The target was a DUF7661 domain-containing protein, possibly just one domain of it. Its site combined a helical stretch of acidic and aromatic residues with largely hydrophobic strands and neighbouring loops.

Target sequence: MMIFNVFGRLIGVKRSEAGYLLFNVSGAEYKCSRIYDVIIPDFIAEDEIPQWLDDIYHEAATMEYPDVYRVE

Starting nanobody (VHH): QVQLQESGGGLVQPGGSLRLSCAASGFTLSTGAMYWVRQAPEKGLEWVSTILGYKGYTYYKDSVKGRFTVSRDNAKNTLYLQMNSLKPEDAAQYYCAKVEAYYDRDDGTYGATFYRGQGTQVTVSS

Numbering runs sequentially along each chain, without an antibody scheme. Every structure and every verdict on binding came from computational prediction, not measurement.

The first trial changed the nanobody's Y to V at position 54 in CDR2 and A to L at position 101 in CDR3. The tyrosine had touched target D55 and H58, the alanine target I56 and Y57. The pair was predicted to impair binding severely. No reliable complex emerged, leaving the cause unresolved.

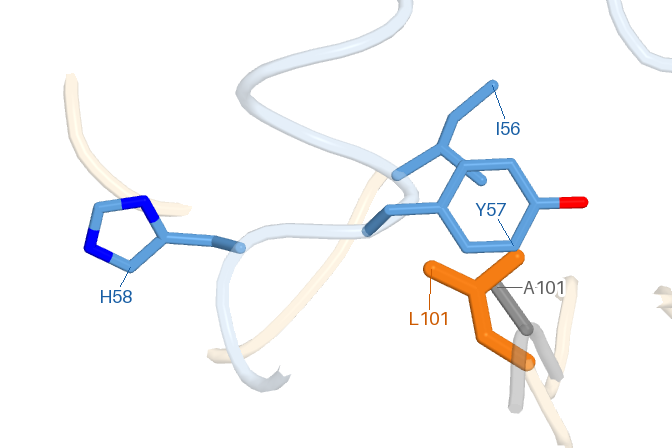
A to L at position 101, overlaid on the earlier pose, with the old side chain gray, the new one orange and target I56, Y57 and H58 blue. In every panel, a dashed line is a polar contact in that particular model; the description keeps to bonds found in a majority of the models.

Trial 2 combined Y to K at position 54 with F to H at position 114, replacing rings that lay against target D55 and H58, and target D37, respectively. Predicted binding fell sharply, and the nanobody could not be placed with confidence. A positive charge near target D55 apparently could not make up for what was removed.

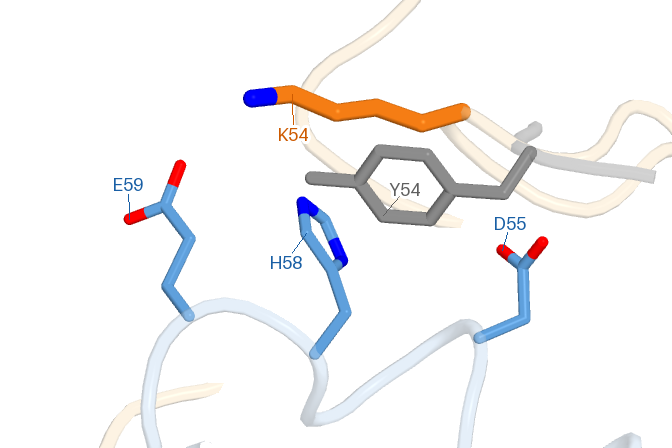
Y to K at position 54, beside target D55, H58 and E59.

Next came L to S at position 52 and Y to L at position 110. The leucine had contacted target W52 and D55. The tyrosine had nestled among target V6, R9, I11, Y57 and A60, hydrogen bonding to the V6 backbone. Modelled binding was badly impaired, with no dependable pose. Shrinking side chains in two loops probably cost too much packing.

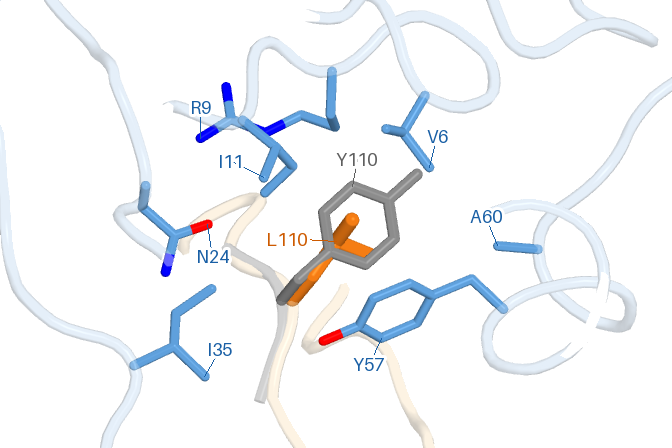
Y to L at position 110, among target V6, R9, I11 and Y57.

Trial 4 made two CDR2 substitutions, T to W at position 50 and Y to N at position 57, whose original residues touched target W52 and Q51, respectively. Predicted binding was about unchanged, so the start remained the current lead. The tryptophan reached target F43 as well as W52, while the asparagine only grazed Q51. A gain and a loss may have cancelled.

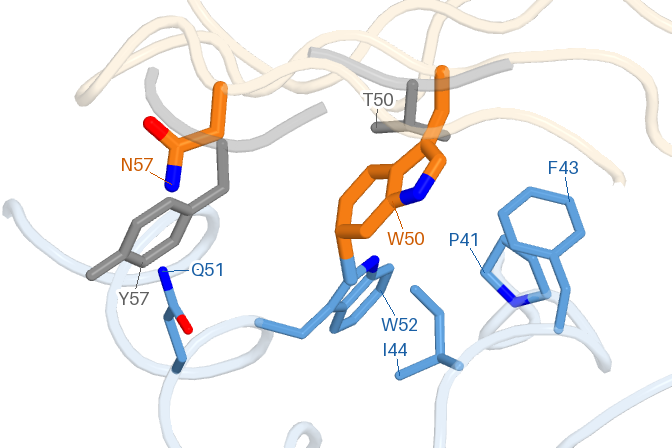
T to W at position 50 and Y to N at position 57, near target F43, Q51 and W52.

Trial 5 paired Y to F at position 59 with A to V at position 101. The tyrosine had rested on target F43, I44 and E48 and hydrogen bonded to Q51, while the alanine met target I56 and Y57. This was predicted to impair binding. Both replacements kept their packing partners, but the Q51 bond vanished with the hydroxyl. Either that loss or the bulkier valine could have been responsible.

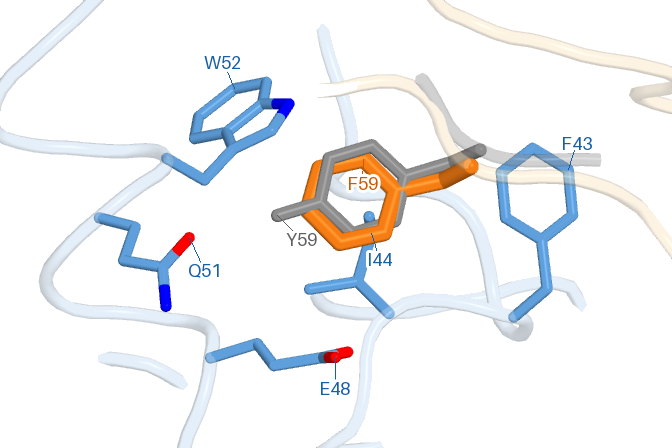
Y to F at position 59, beside target F43, I44, E48 and Q51.

In trial 6, K to R at position 55 accompanied Y to K at position 59. The old lysine had only brushed target D55, and the tyrosine had engaged target F43, I44, E48 and Q51. Predicted binding improved greatly, making this the current lead. Binder R55 formed a salt bridge with target D54 and a backbone hydrogen bond to D55. Binder K59 still lay against target F43 and I44 and now paired with E48. Charge complementarity with the acidic helix likely helped, though neither substitution was tested alone.

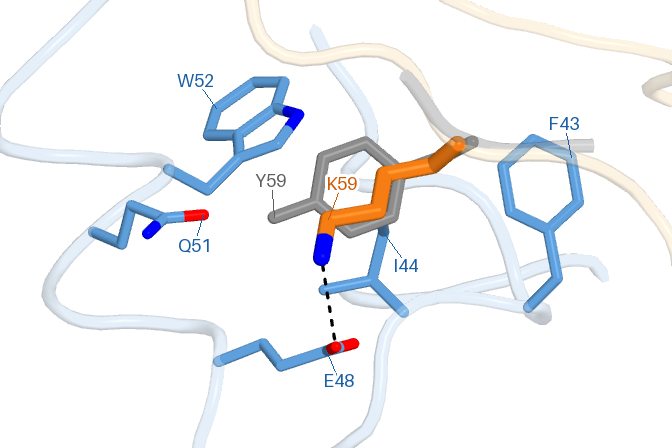
Y to K at position 59, beside target F43, I44, E48 and Q51.

Trial 7 introduced Y to N at position 54, where the ring met target D55 and H58, and F to N at position 114, next to target D37. The prediction was impaired binding. Binder N114 still reached target D37, but binder N54 had no stable partner, and its neighbours G53 and R55 lost their backbone bonds to target D55. The tyrosine may have held that turn in place.

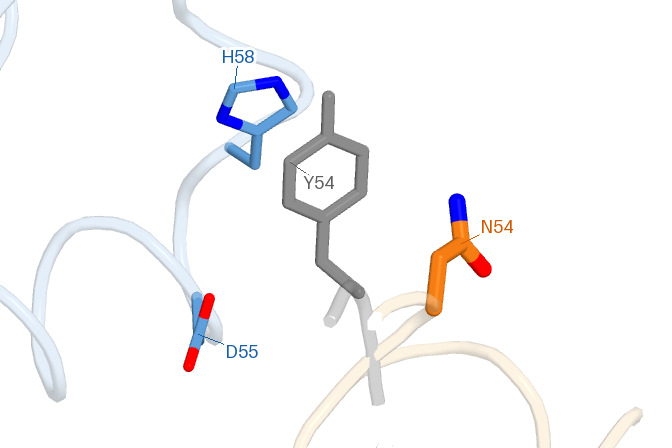
Y to N at position 54, near target D55 and H58.

Trial 8 was a single CDR1 substitution, A to F at position 33, where the alanine scarcely reached target I56. It was predicted to impair binding heavily and gave no trustworthy pose. There was probably no room for a ring.

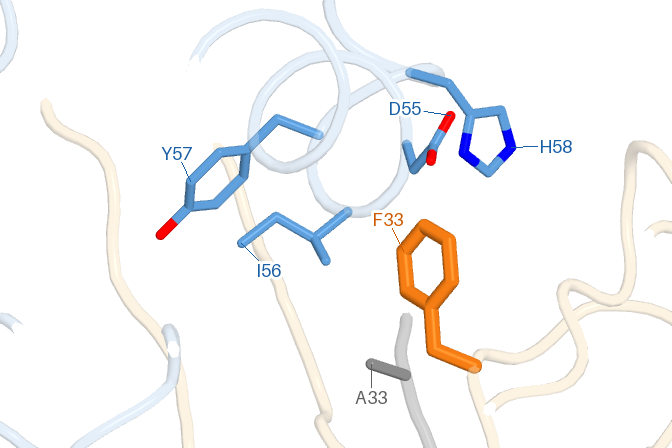
A to F at position 33, near target D55, I56, Y57 and H58.

Trial 9 made Y to F at position 110, removing the hydroxyl that had bonded to the backbone of target V6. Modelled binding improved, and the variant became the current lead. The ring kept its contacts with target V6, R9, I11 and Y57, and the backbone bond to target N24 survived. Binder Y35 and T50 also gained contact with target W52. This largely nonpolar pocket seemed to value the ring above the hydroxyl.

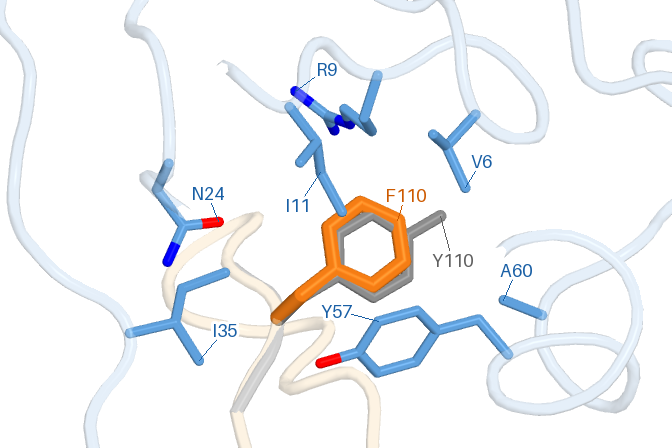
Y to F at position 110, among target V6, R9, I11, N24 and Y57.

Trial 10 combined G to R at position 53, whose backbone bonded to target D55, with K to V at position 59, the partner of target E48. A large impairment of binding was predicted. The backbone bond persisted and the valine touched target F43 and W52, but the salt bridges to target E48 and D54 both disappeared, plausibly explaining the drop.

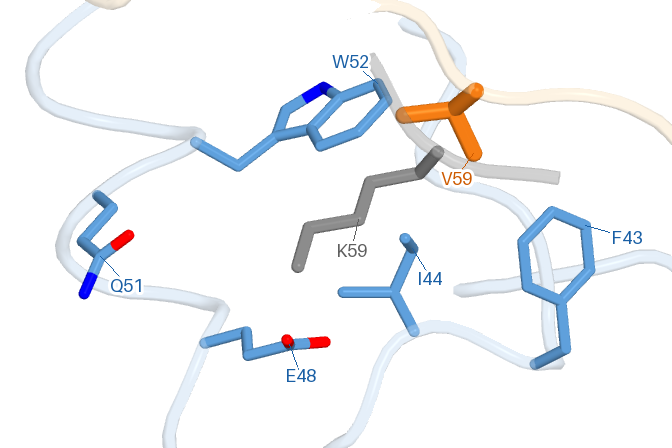
K to V at position 59, near target F43, E48 and W52.

Then came A to V at position 101, beside target I56 and Y57, and F to G at position 110, in the pocket around target I11. Computed binding suffered greatly, and no credible complex formed. Emptying the pocket was the likelier cause, although the valine may have contributed.

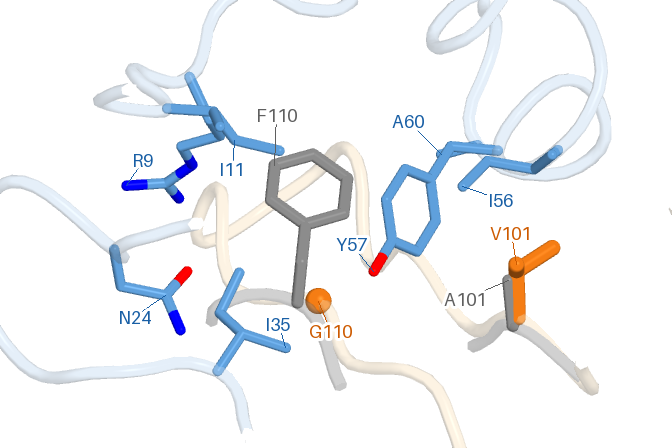
F to G at position 110 and A to V at position 101, overlaid on the earlier pose near target I11, I56 and Y57.

Trial 12 changed R to Y at position 105 and G to A at position 111, both in CDR3. The arginine had hardly touched target T62, while the glycine's backbone bonded to target Y57. Together they were predicted to improve binding, and both joined the current lead. The alanine kept that bond, and the tyrosine merely skimmed target R9 and A60. The contacts did not explain the gain, though alanine might have stiffened the loop.

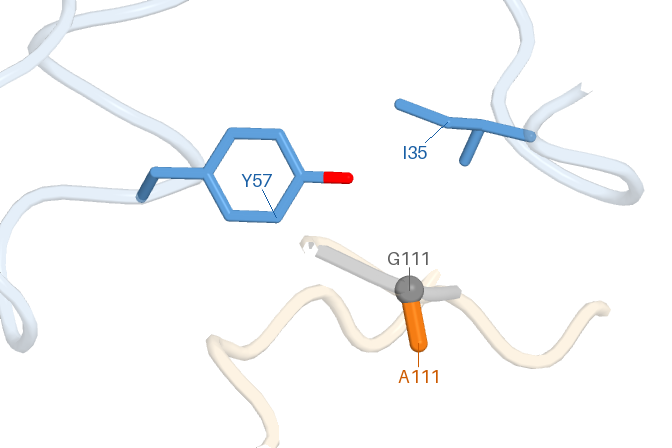
G to A at position 111, near target I35 and Y57.

Trial 13 tested F to S at position 110 alone, replacing the ring held by target V6, R9, I11 and Y57. Predicted binding was severely impaired, with no reliable pose. A small polar side chain presumably could not fill the pocket.

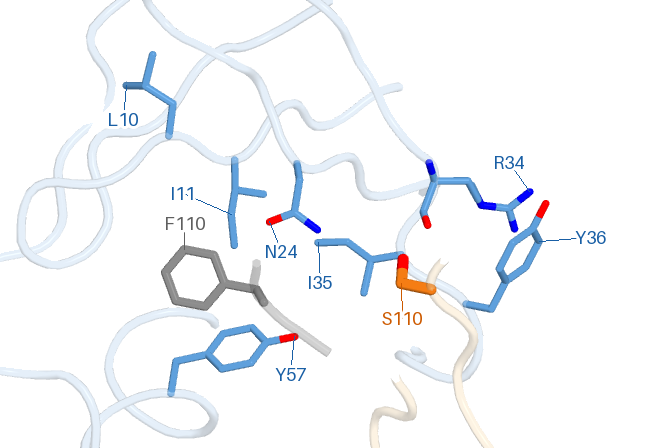
F to S at position 110, overlaid on the earlier pose near target I11, N24 and Y57.

Trial 14 paired T to H at position 50, against target W52, with R to N at position 55, whose backbone bonded to target D55. These were expected to impair binding strongly. The histidine met target F43 and I44 instead, the asparagine lost the backbone bond, and binder L52 left target W52. CDR2 appeared less well seated on the helix.

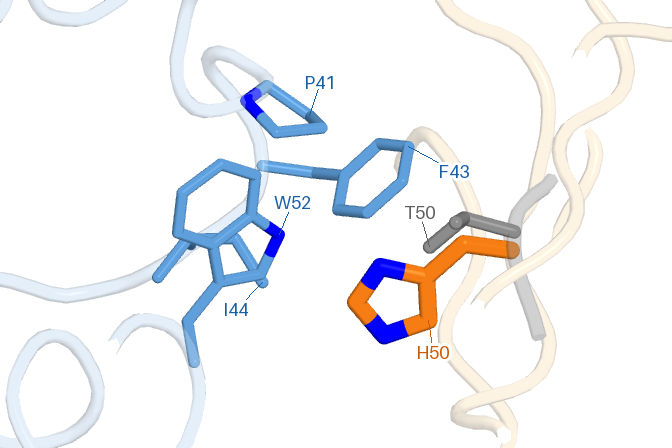
T to H at position 50, near target F43, I44 and W52.

In trial 15, Y to M at position 35 came with F to K at position 114. The tyrosine had contacted target I39, P41 and W52 and bonded to the I39 backbone, while the phenylalanine covered target D37 and I39. Modelled binding deteriorated sharply, leaving no convincing pose. Removing both rings around target I39 may have undone that hydrophobic contact.

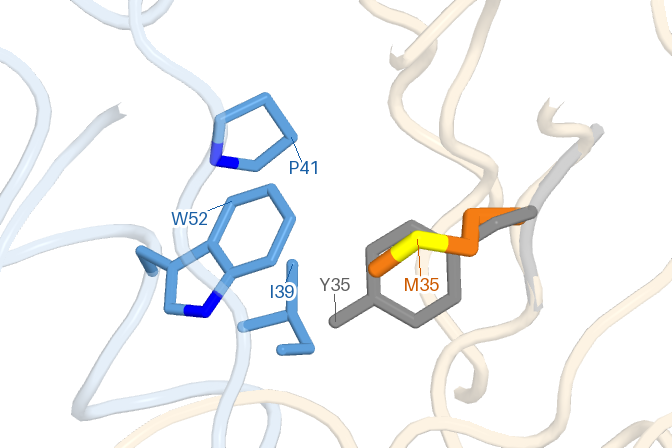
Y to M at position 35, overlaid on the earlier pose near target I39, P41 and W52.

Trial 16 made K to Y at position 59, the salt bridge partner of target E48, and F to I at position 110, beside target I11 and Y57. The prediction was far weaker binding, without a dependable complex. The lost charge, a branched side chain in place of a flat ring, or both could have been responsible.

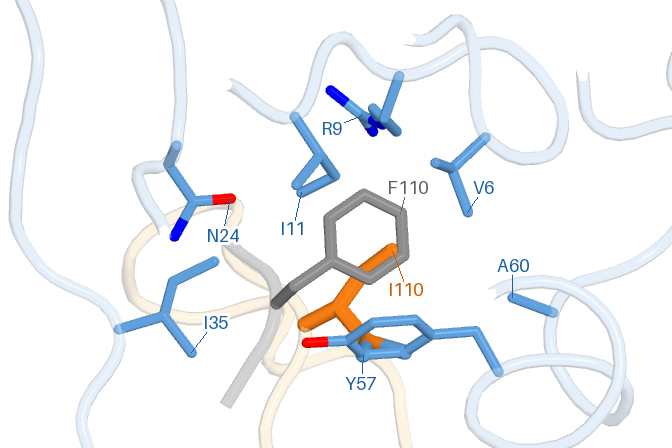
F to I at position 110, among target V6, R9, I11 and Y57.

Trial 17 coupled K to Y at position 59, again beside target E48, with Y to S at position 102, which had only marginal contact with target Y57. This was predicted to impair binding greatly. Binder Y59 traded the salt bridge for a hydrogen bond to target Q51, and the serine stayed peripheral. Binder Y35, V99 and F114 all lost target I39, suggesting a wider shift that either substitution could have caused.

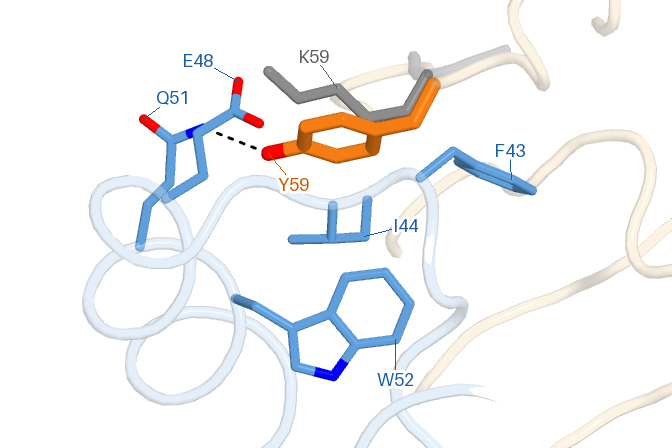
K to Y at position 59, beside target F43, I44, E48 and Q51.

The best design overall came from trial 12 and was predicted to bind far better than the start, with a confidently modelled interface. It carried K to R at position 55, Y to K at position 59, R to Y at position 105, Y to F at position 110 and G to A at position 111.

Final sequence: QVQLQESGGGLVQPGGSLRLSCAASGFTLSTGAMYWVRQAPEKGLEWVSTILGYRGYTKYKDSVKGRFTVSRDNAKNTLYLQMNSLKPEDAAQYYCAKVEAYYDYDDGTFAATFYRGQGTQVTVSS

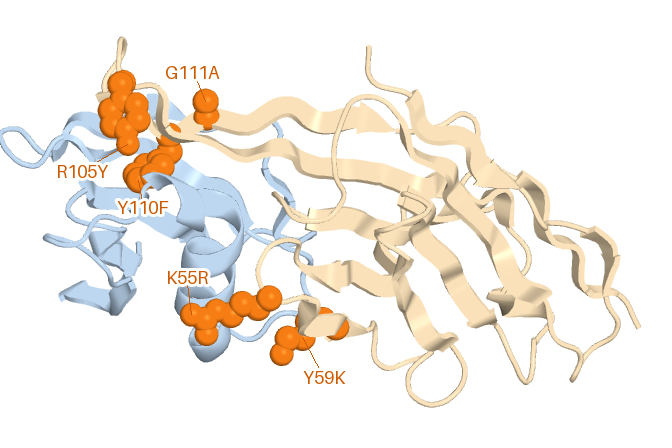
The whole final complex, with the target pale blue, the binder pale orange and side chains differing from the start as orange spheres.

Against this target, the predictions most clearly favored an aromatic ring at binder position 110, preferably phenylalanine, in the pocket of target V6, R9, I11 and Y57. Along the acidic helix they favored binder K59 opposite target E48, with binder R55 and Y54 in the turn gripping target D55. They also favored keeping binder Y35 and F114 around target I39, and taking binder Y105 and A111 together. Apart from position 110, these preferences rested on paired substitutions. The changes to avoid were a bulky ring at binder position 33, small or aliphatic residues at 110, and combinations that removed the positive charge at 59 or the rings at 35, 54 and 114.